Substitutions in a minibinder against a bacterial ATPase

Our target was a bacterial ATPase, or possibly a single domain of one. The site was a largely hydrophobic surface of strands and loops, bordered by a helix bearing both charged and nonpolar side chains.

The target sequence was: MDELIAELKKRVDFKKTLVIGDVVLIAADDPQMLAFAVVTDISRDSSRKDEWWHVKMQMLSVPLQAMTWTLRMEQMCGLEMFTMGGKNRFMAPVRISYGDVVEKPPGKDGSQGKRNKKDLPGLRIVK

The starting design, a three-helix minibinder of 63 residues, was: SSLVLRTAERIAEGNPEFREFMEEYMSQGAEGMSEEELEEKAELGTQAYLQKLLKEIKEEKQQ

Predicted complex (target, then binder):
């Protein structure tokens, strides 16, 4: 797992902080797999003395899966690997835009963008 | 739901390797697809990218 994480950091542009709306990359052992998830909520676990966070996310799988993981800041930001059910896990936020300074996302005005592209470069969505 | 398409776009804005892969993947066979079919194709393409990345990392370690 440590070697996989080191190589992932060379190939994927990770960022140091996690906020609601971010995308995380999750790495798992046994079976070894990678997945993206979208963070939908972060809340403090008030039942614990130490700082633990409930991280709600939507796993980009077929079908989409909602999940909640309870993690420390170091774990959810990729500074520390962790285990779940006796299996190793790594999670870190991925840099999702160089335009994080985009102050007015086009879709926020309630305007629905056109997604009517037949032979899609579907990743060049006009906002 | 367009969560997967929007999320793939956001990842591609920050990750050129993912962008290049997904642009090619989504350009093949997408003609005439419904919005739901495009969402599913994007999910499969995202998973295919991650599987390719994992395979390449494993192959580098075997050298």
């Amino acid at each position: 797992m440590d070697e996989l994480i080191a190589e992932l950091k060379k190939r994927v542009d990770f960022k140091k902080t996690l906020v609601i709306g971010d995308v995380v990359l999750i790495a798992a052992d046994d079976p070894q797999m990678l997945a993206f998830a979208v963070v939908t909520d972060i809340s403090r676990d008030s039942s614990r003395k130490d700082e633990w966070w409930h991280v709600k996310m939507q796993m980009l799988s077929v079908p989409l899966q909602a999940m909640t993981w309870t993690l420390r800041m170091e774990q959810m930001c990729g500074l520390e690997m962790f285990t779940m059910g006796g299996k190793n896990r790594f999670m870190a936020p991925v840099r999702i835009s160089y335009g994080d300074v985009v102050e007015k996302p086009p879709g926020k005005d309630g305007s629905q963008g056109k997604r009517n592209k037949k032979d899609l470069p579907g990743l060049r969505i006009v906002k | 739901s367009s969560l997967v398409l929007r999320t793939a776009e956001r990842i591609a804005e920050g990750n050129p390797e993912f962008r290049e892969f997904m642009e090619e993947y989504m350009s093949q066979g997408a003609e005439g697809m419904s919005e739901e079919e495009l969402e599913e194709k994007a999910e499969l393409g995202t998973q295919a990218y991650l599987q390719k990345l994992l395979k390449e990392i494993k192959e580098e370690k075997q050298q």

At the outset, the binder's first helix lay against target Val23, Phe36, Val38 and Leu60. Its third helix ran from target Val62, across Phe36 and Leu34, to the target's first helix, where Arg11 formed salt bridges with binder Glu17 and Glu56. Every structure and outcome here was computed, and none was confirmed by experiment. Each variant was made from the best design so far, the incumbent, and compared with it.

1. The first variant carried E13K and E31D. Binder Glu13, in the first helix, had only grazed target Ser97 and Tyr98, and Glu31, in a binder loop, had no stable contact. With these substitutions introduced, predicted affinity held about steady, and the starting design remained the incumbent. The new Lys13 brushed target Ile96 and Tyr98, while Asp31 stayed unengaged. Both positions were probably too peripheral to matter much.

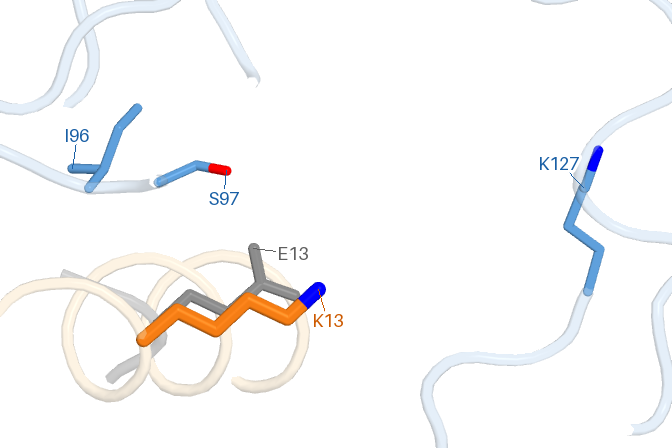
E13K is shown near target Ile96, Ser97 and Lys127, with the old side chain gray, the new one orange and the target's residues blue. Each close-up shows one of several predicted models, with close polar atoms joined by dashes; only those that persist from model to model count as bonds in the text.

2. Next came E17D and L38K. Binder Glu17, in the second helix, had paired with target Arg11, whereas Leu38, in the third, had no lasting contact. The variant likely ranked alongside the incumbent in predicted binding and was not kept. The shorter Asp17 lost the salt bridge, and Lys38 found no partner. Binder Glu60 formed its own bridge to target Arg11, however, which may have compensated.

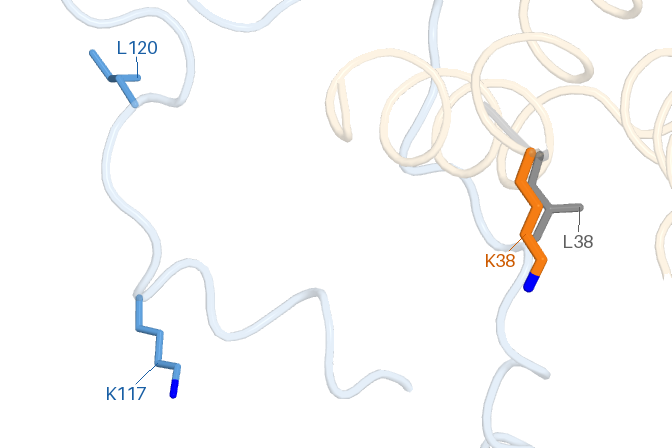
L38K is shown with target Lys117 and Leu120.

3. A8G and E23D altered the binder's first and second helices, where Ala8 had lightly touched target Leu123, and Glu23 had skimmed target Leu120 and Leu123. When introduced into this binder, the pair was predicted to impair binding, and it was dropped. Neither new residue held a contact. Glycine and aspartate both favor helices less than the residues they replaced, so the cost may have lain in the binder's fold.

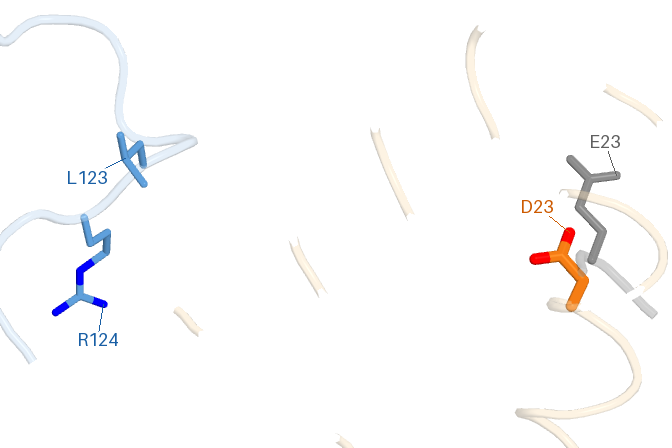
E23D is shown with target Leu123 and Arg124.

4. T46V and L50N both fell in the binder's third helix. Thr46 had rested on target Phe36, and Leu50 on target Leu34, Ala35 and Phe36. With the pair introduced, predicted affinity rose, and this variant became the incumbent. Val46 kept its contact with target Phe36, and Asn50 met target Leu34 and Phe36. Replacing threonine's hydroxyl with a methyl group plausibly suited that aromatic neighbor, though neither substitution was tested alone.

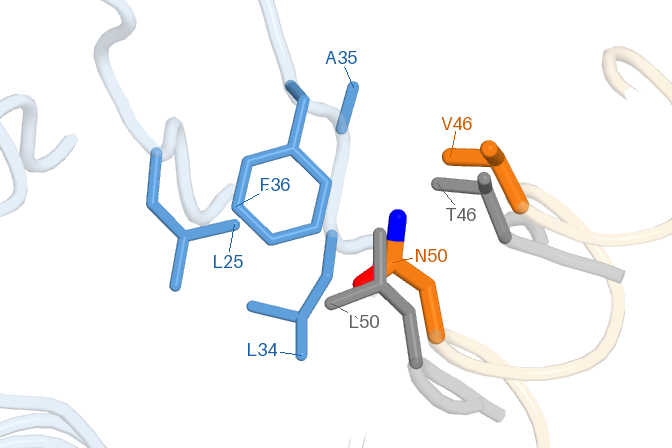
L50N and T46V are shown with target Leu25, Leu34, Ala35 and Phe36.

5. E43Q came with the reversion N50L. In the binder's third helix, Glu43 had leaned on target Leu64, and Asn50 on target Leu34 and Phe36. This variant was predicted to bind about as well as the incumbent, which stayed. The pose shifted, Gln43 met target Val62 and hydrogen-bonded to the backbone of target Ser61, and Leu50 regained target Ala35. The tie suggested that asparagine was not essential at position 50.

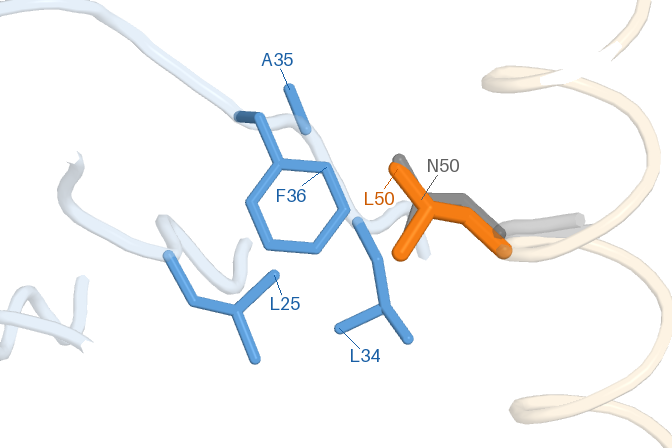
N50L is shown with target Leu25, Leu34, Ala35 and Phe36.

6. The next pair was I11L and A30E. Binder Ile11, in the first helix, had nestled against target Val23 and Phe36, while Ala30 sat unengaged in a binder loop. Together the substitutions severely impaired modelled binding and were discarded. Leu11 touched the same target residues and Glu30 made no stable contact, but the pose moved. The contacts did not explain so large a loss, although isoleucine's particular branching may have mattered.

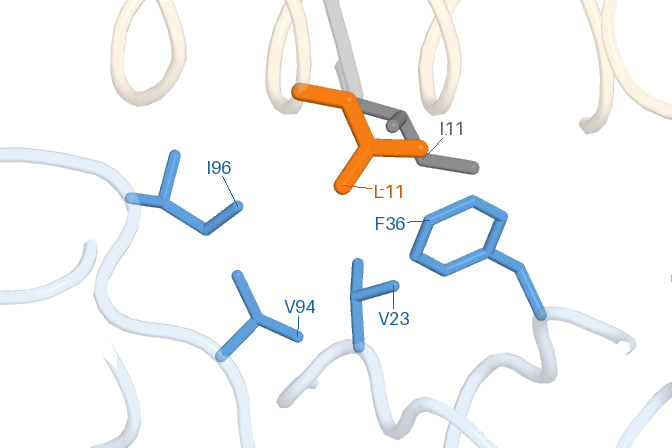
I11L is shown with target Val23, Phe36, Val94 and Ile96.

7. M26Q and E56D followed. Binder Met26, in the second helix, had no regular partner, while Glu56, in the third, had a salt bridge to target Arg11. With these introduced, predicted affinity fell sharply, and the incumbent stood. Gln26 grazed target Ile125, and Asp56 scarcely reached target Arg11, which also lost its bridge to binder Glu17. The shorter acid may have left that arginine poorly compensated.

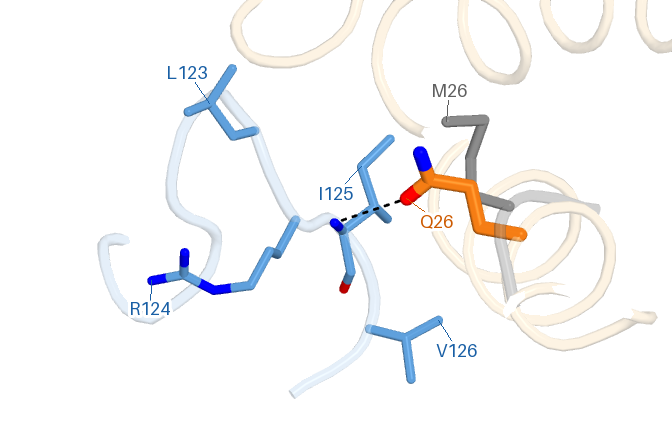
M26Q is shown with target Leu123, Arg124, Ile125 and Val126.

8. A30W was paired with Y49M. Binder Ala30 had made no stable contact, and Tyr49, in the third helix, had just brushed target Phe36. The variant ranked far below the incumbent in predicted binding and was set aside. Trp30 reached target Val126 and Met49 settled on target Phe36, but binder Thr7 lost target Val23, and binder Leu54 lost target Leu4. The new contacts may have come at the expense of fit elsewhere.

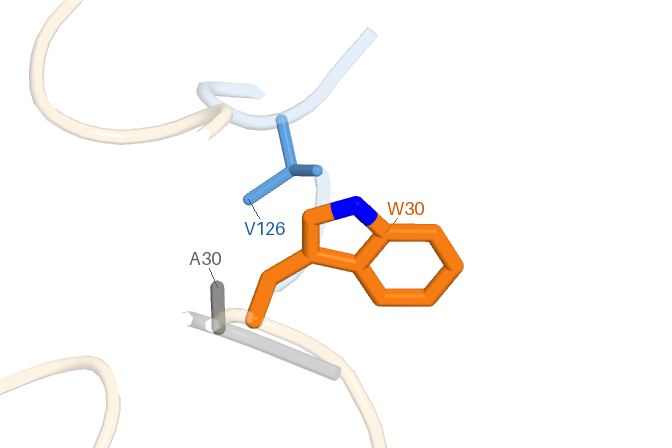
A30W is shown with target Val126.

9. A8L and L53F each enlarged a side chain. Binder Ala8 had skimmed target Leu123, and Leu53, in the third helix, had lain against target Arg11 and Leu34. The pair was predicted to impair binding greatly and was not carried forward. Leu8 engaged target Leu123, and Phe53 added the target's own Leu8. Yet the pose shifted, parting binder Glu17, Asn50 and Ile57 from target Arg11, Phe36 and Leu8, respectively. The added bulk perhaps displaced these contacts.

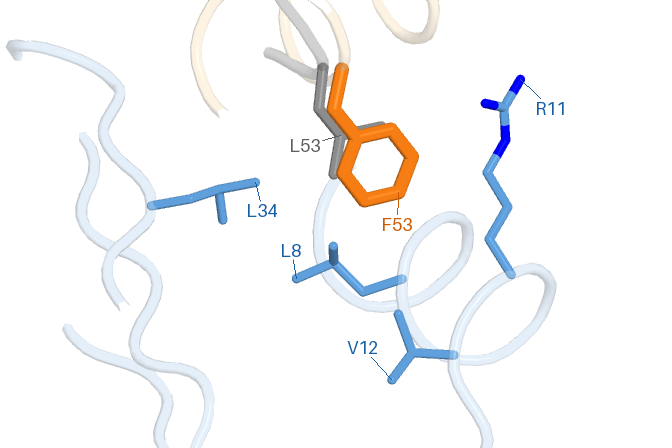
L53F is shown with target Leu8, Arg11, Val12 and Leu34.

10. Then came R6P and I57M. Binder Arg6, in the first helix, had no steady partner, while Ile57, in the third, had fitted against target Leu4, Glu7 and Leu8. With both introduced, computed affinity fell steeply, and the incumbent remained. The binder could no longer be placed reliably, so there were no new contacts to interpret. Proline probably disrupted the first helix, although the methionine may also have contributed.

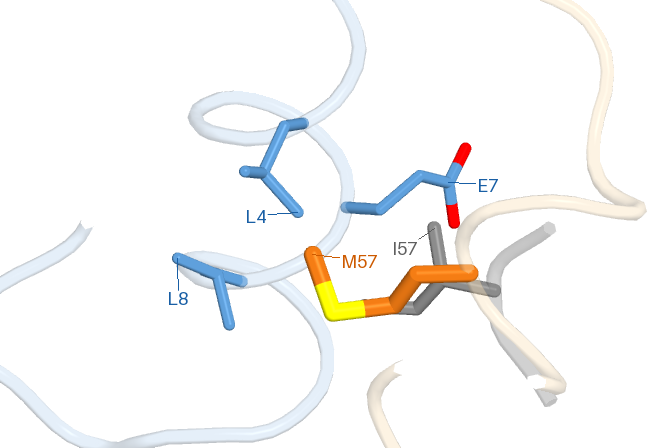
I57M is shown with target Leu4, Glu7 and Leu8, with the variant laid onto the earlier design's pose.

11. T7I and L53Q changed polarity in opposite directions. Binder Thr7, in the first helix, had touched target Val23, Val38 and Leu60, and binder Leu53 had touched target Arg11 and Leu34. The variant was expected to bind far more weakly than the incumbent and was rejected. Its position on the target was uncertain. Isoleucine may have crowded a snug space, or glutamine may have weakened a hydrophobic contact.

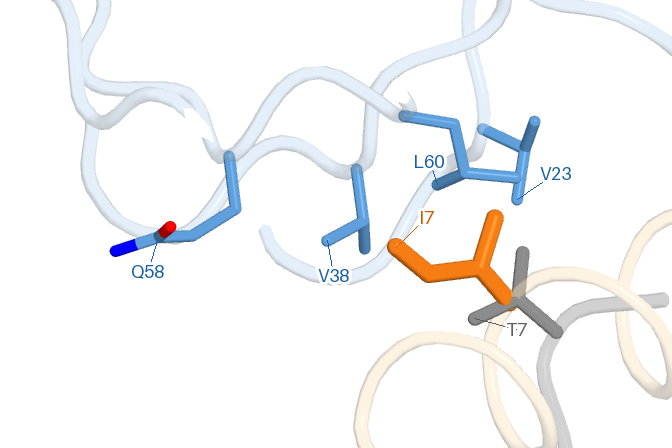
T7I is shown with target Val23, Val38, Gln58 and Leu60.

12. R10K came with E43F. Binder Arg10, in the first helix, had hydrogen-bonded to the backbone of target Gly21 and lain along target Ile96, while binder Glu43 had met target Leu64. The substitutions impaired predicted binding and were not kept. Phe43 covered target Leu60, Ser61 and Val62, and Lys10 retained target Ile96 but lost the hydrogen bond. Lysine may have lacked arginine's reach, and binder Lys52 also came close to the like-charged target Arg11.

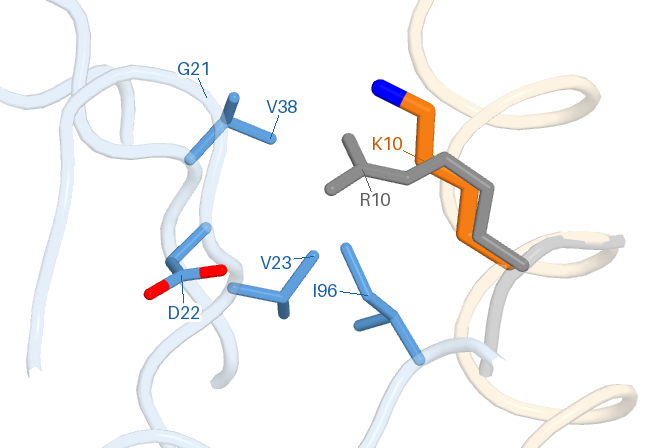
R10K is shown with target Gly21, Asp22, Val23, Val38 and Ile96.

13. G14M and E56W were next. Binder Gly14, ending the first helix, had shared a backbone hydrogen bond with target Ile96, and binder Glu56 had paired with target Arg11. With these introduced, predicted affinity dropped heavily, leaving the incumbent in place. No dependable binding pose emerged. Tryptophan could not supply the salt bridge, and a side chain at position 14 may have obstructed the close approach of the backbones.

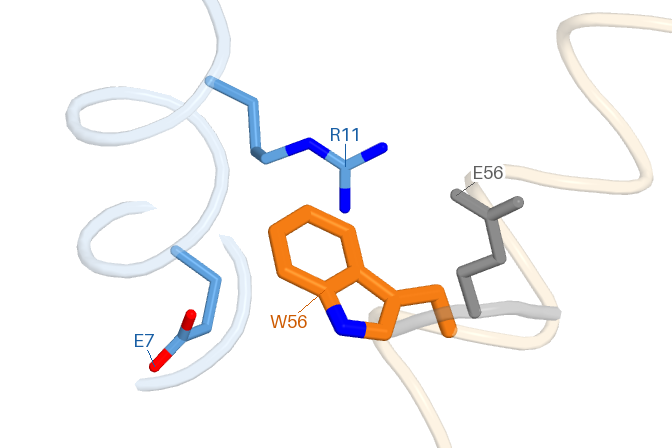
E56W is shown with target Glu7 and Arg11, with the variant laid onto the earlier design's pose.

14. R10H and Y49L revisited binder Arg10, the partner of target Gly21 and Ile96, and binder Tyr49, at the edge of target Phe36. This variant ranked far below the incumbent in modelled binding and was dropped. His10 touched target Val23 and Ile96 without bonding to Gly21, and Leu49 only grazed target Phe36. Binder Glu17 also lost its salt bridge. As with lysine, the missing backbone hydrogen bond was a plausible contributor.

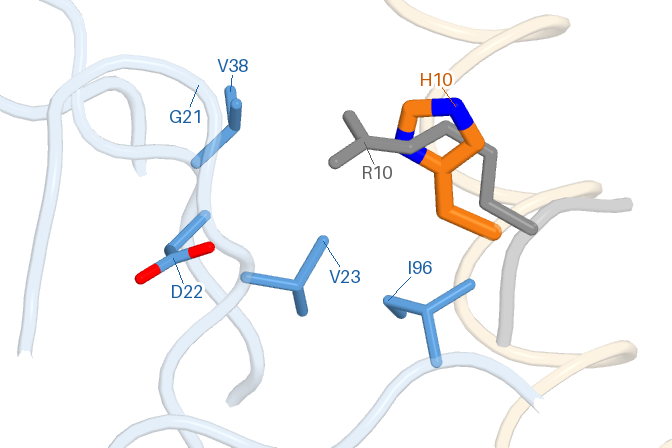
R10H is shown with target Gly21, Asp22, Val23, Val38 and Ile96.

15. L3F and E43L changed the binder's first and third helices, where Leu3 had contacted target Gln58, and Glu43 had contacted target Leu64. When introduced into this binder, the pair improved predicted binding, giving a new incumbent. Phe3 spanned target Val38, Gln58 and Leu64, and Leu43 met target Leu60 and Leu64. Fuller coverage of this nonpolar patch probably outweighed the lost contacts of binder Thr7 with target Val23 and binder Val46 with target Phe36.

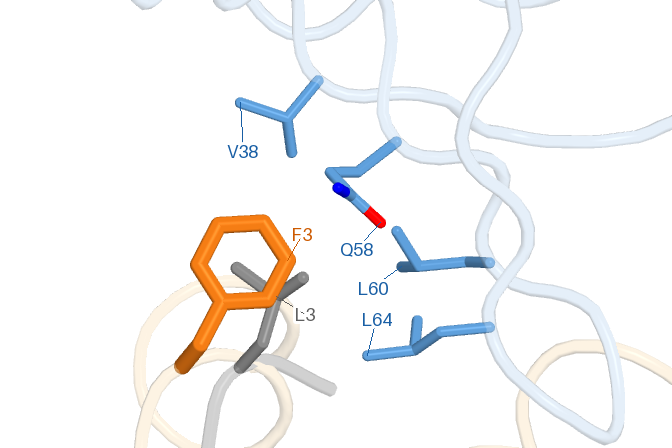
L3F is shown with target Val38, Gln58, Leu60 and Leu64.

16. N50L returned, now with K61L. Binder Asn50 had sat on target Leu34 and Phe36, and Lys61, near the end of the third helix, on target Glu3. With both introduced, predicted affinity rose, and the variant took over as incumbent. Leu50 added target Ala35, and Leu61 lay against target Glu3 and Glu7, presumably along their carbon chains. Better nonpolar packing seemed the likely reason, though neither substitution could take sole credit.

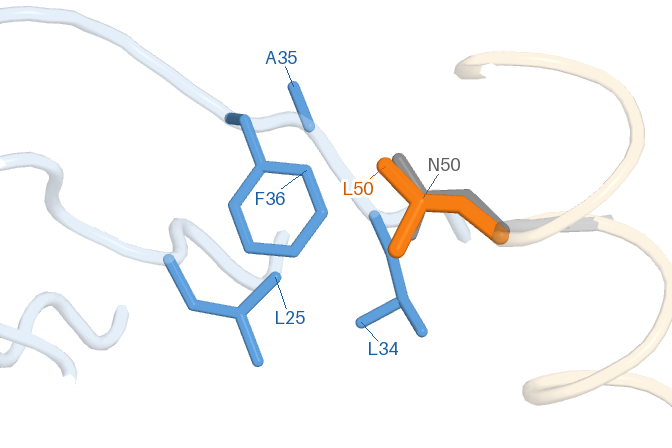
N50L is shown with target Leu25, Leu34, Ala35 and Phe36.

17. R19H and E23K both lay in the binder's second helix. Arg19 had brushed target Leu120, and Glu23 had rested on target Pro121. The variant likely ranked level with the incumbent in predicted binding and did not replace it. His19 sat more firmly on target Leu120, while Lys23 only skimmed target Leu120 and Pro121. These small changes may have offset each other, or simply mattered little.

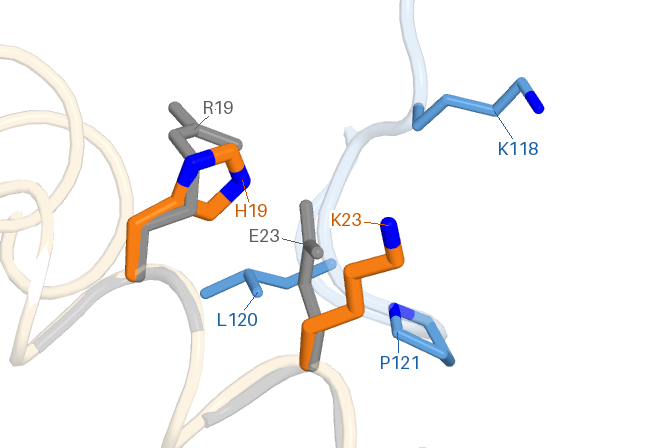
R19H and E23K are shown with target Lys118, Leu120 and Pro121.

18. L43F was combined with L50N. Binder Leu43 had by then covered target Leu60, Val62 and Leu64, and binder Leu50 had covered target Leu34, Ala35 and Phe36. The pair had little effect on predicted binding, so the incumbent stayed. Phe43 met target Leu60, Ser61 and Val62. Asn50 touched target Leu34 and Phe36 and hydrogen-bonded to the Leu34 backbone, perhaps making up for lost packing.

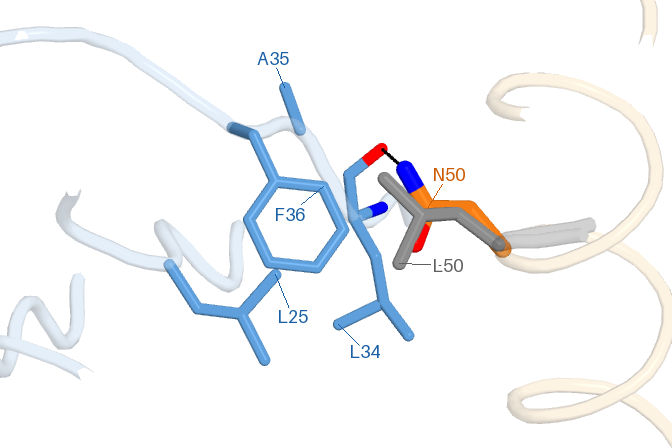
L50N is shown with target Leu25, Leu34, Ala35 and Phe36.

The best design overall was therefore variant 16, which differed from the start by L3F, E43L, T46V and K61L, with leucine restored at position 50. It ranked far above the starting design in predicted binding, and its interface was modelled with confidence.

Its sequence was: SSFVLRTAERIAEGNPEFREFMEEYMSQGAEGMSEEELEEKALLGVQAYLQKLLKEIKEELQQ

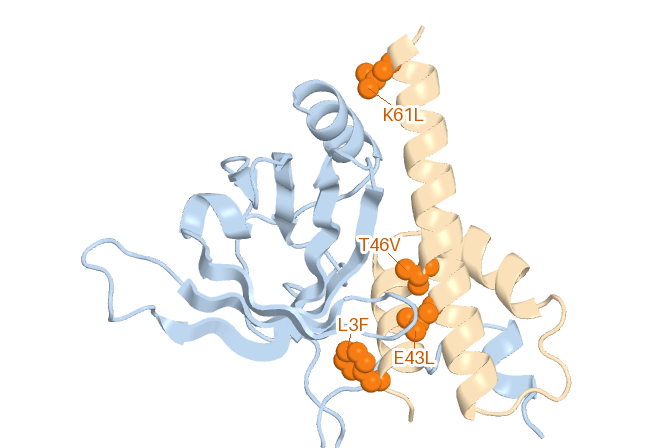
The whole final complex is shown with the target pale blue, the binder pale orange and the side chains that differ from the start as orange spheres.

So what did this target want from a binder? The predictions favored broad hydrophobic coverage. That meant phenylalanine at binder position 3 with leucine, or possibly phenylalanine, at 43, over the patch around target Leu60 and Leu64. In the middle, binder Ile11, Phe18, Leu50, Leu53 and Leu54 covered the surface around target Leu34 and Phe36, with valine retained at 46 and asparagine apparently tolerated at 50. Binder Ile57 and Leu61 extended the packing along the target's first helix.

The predictions also favored keeping particular polar contacts: arginine at binder position 10 for the backbone of target Gly21, glycine at 14 for the backbone of target Ile96, and glutamate at 56, supported by another acid such as Glu17, for target Arg11. They argued against proline or glycine in the middle of the first helix, against extra bulk or altered shape at 7, 11 and 53, and against replacing Tyr49. Because the substitutions came in pairs, each of those cautions remained an inference, but added contacts were repeatedly no guarantee of better predicted binding.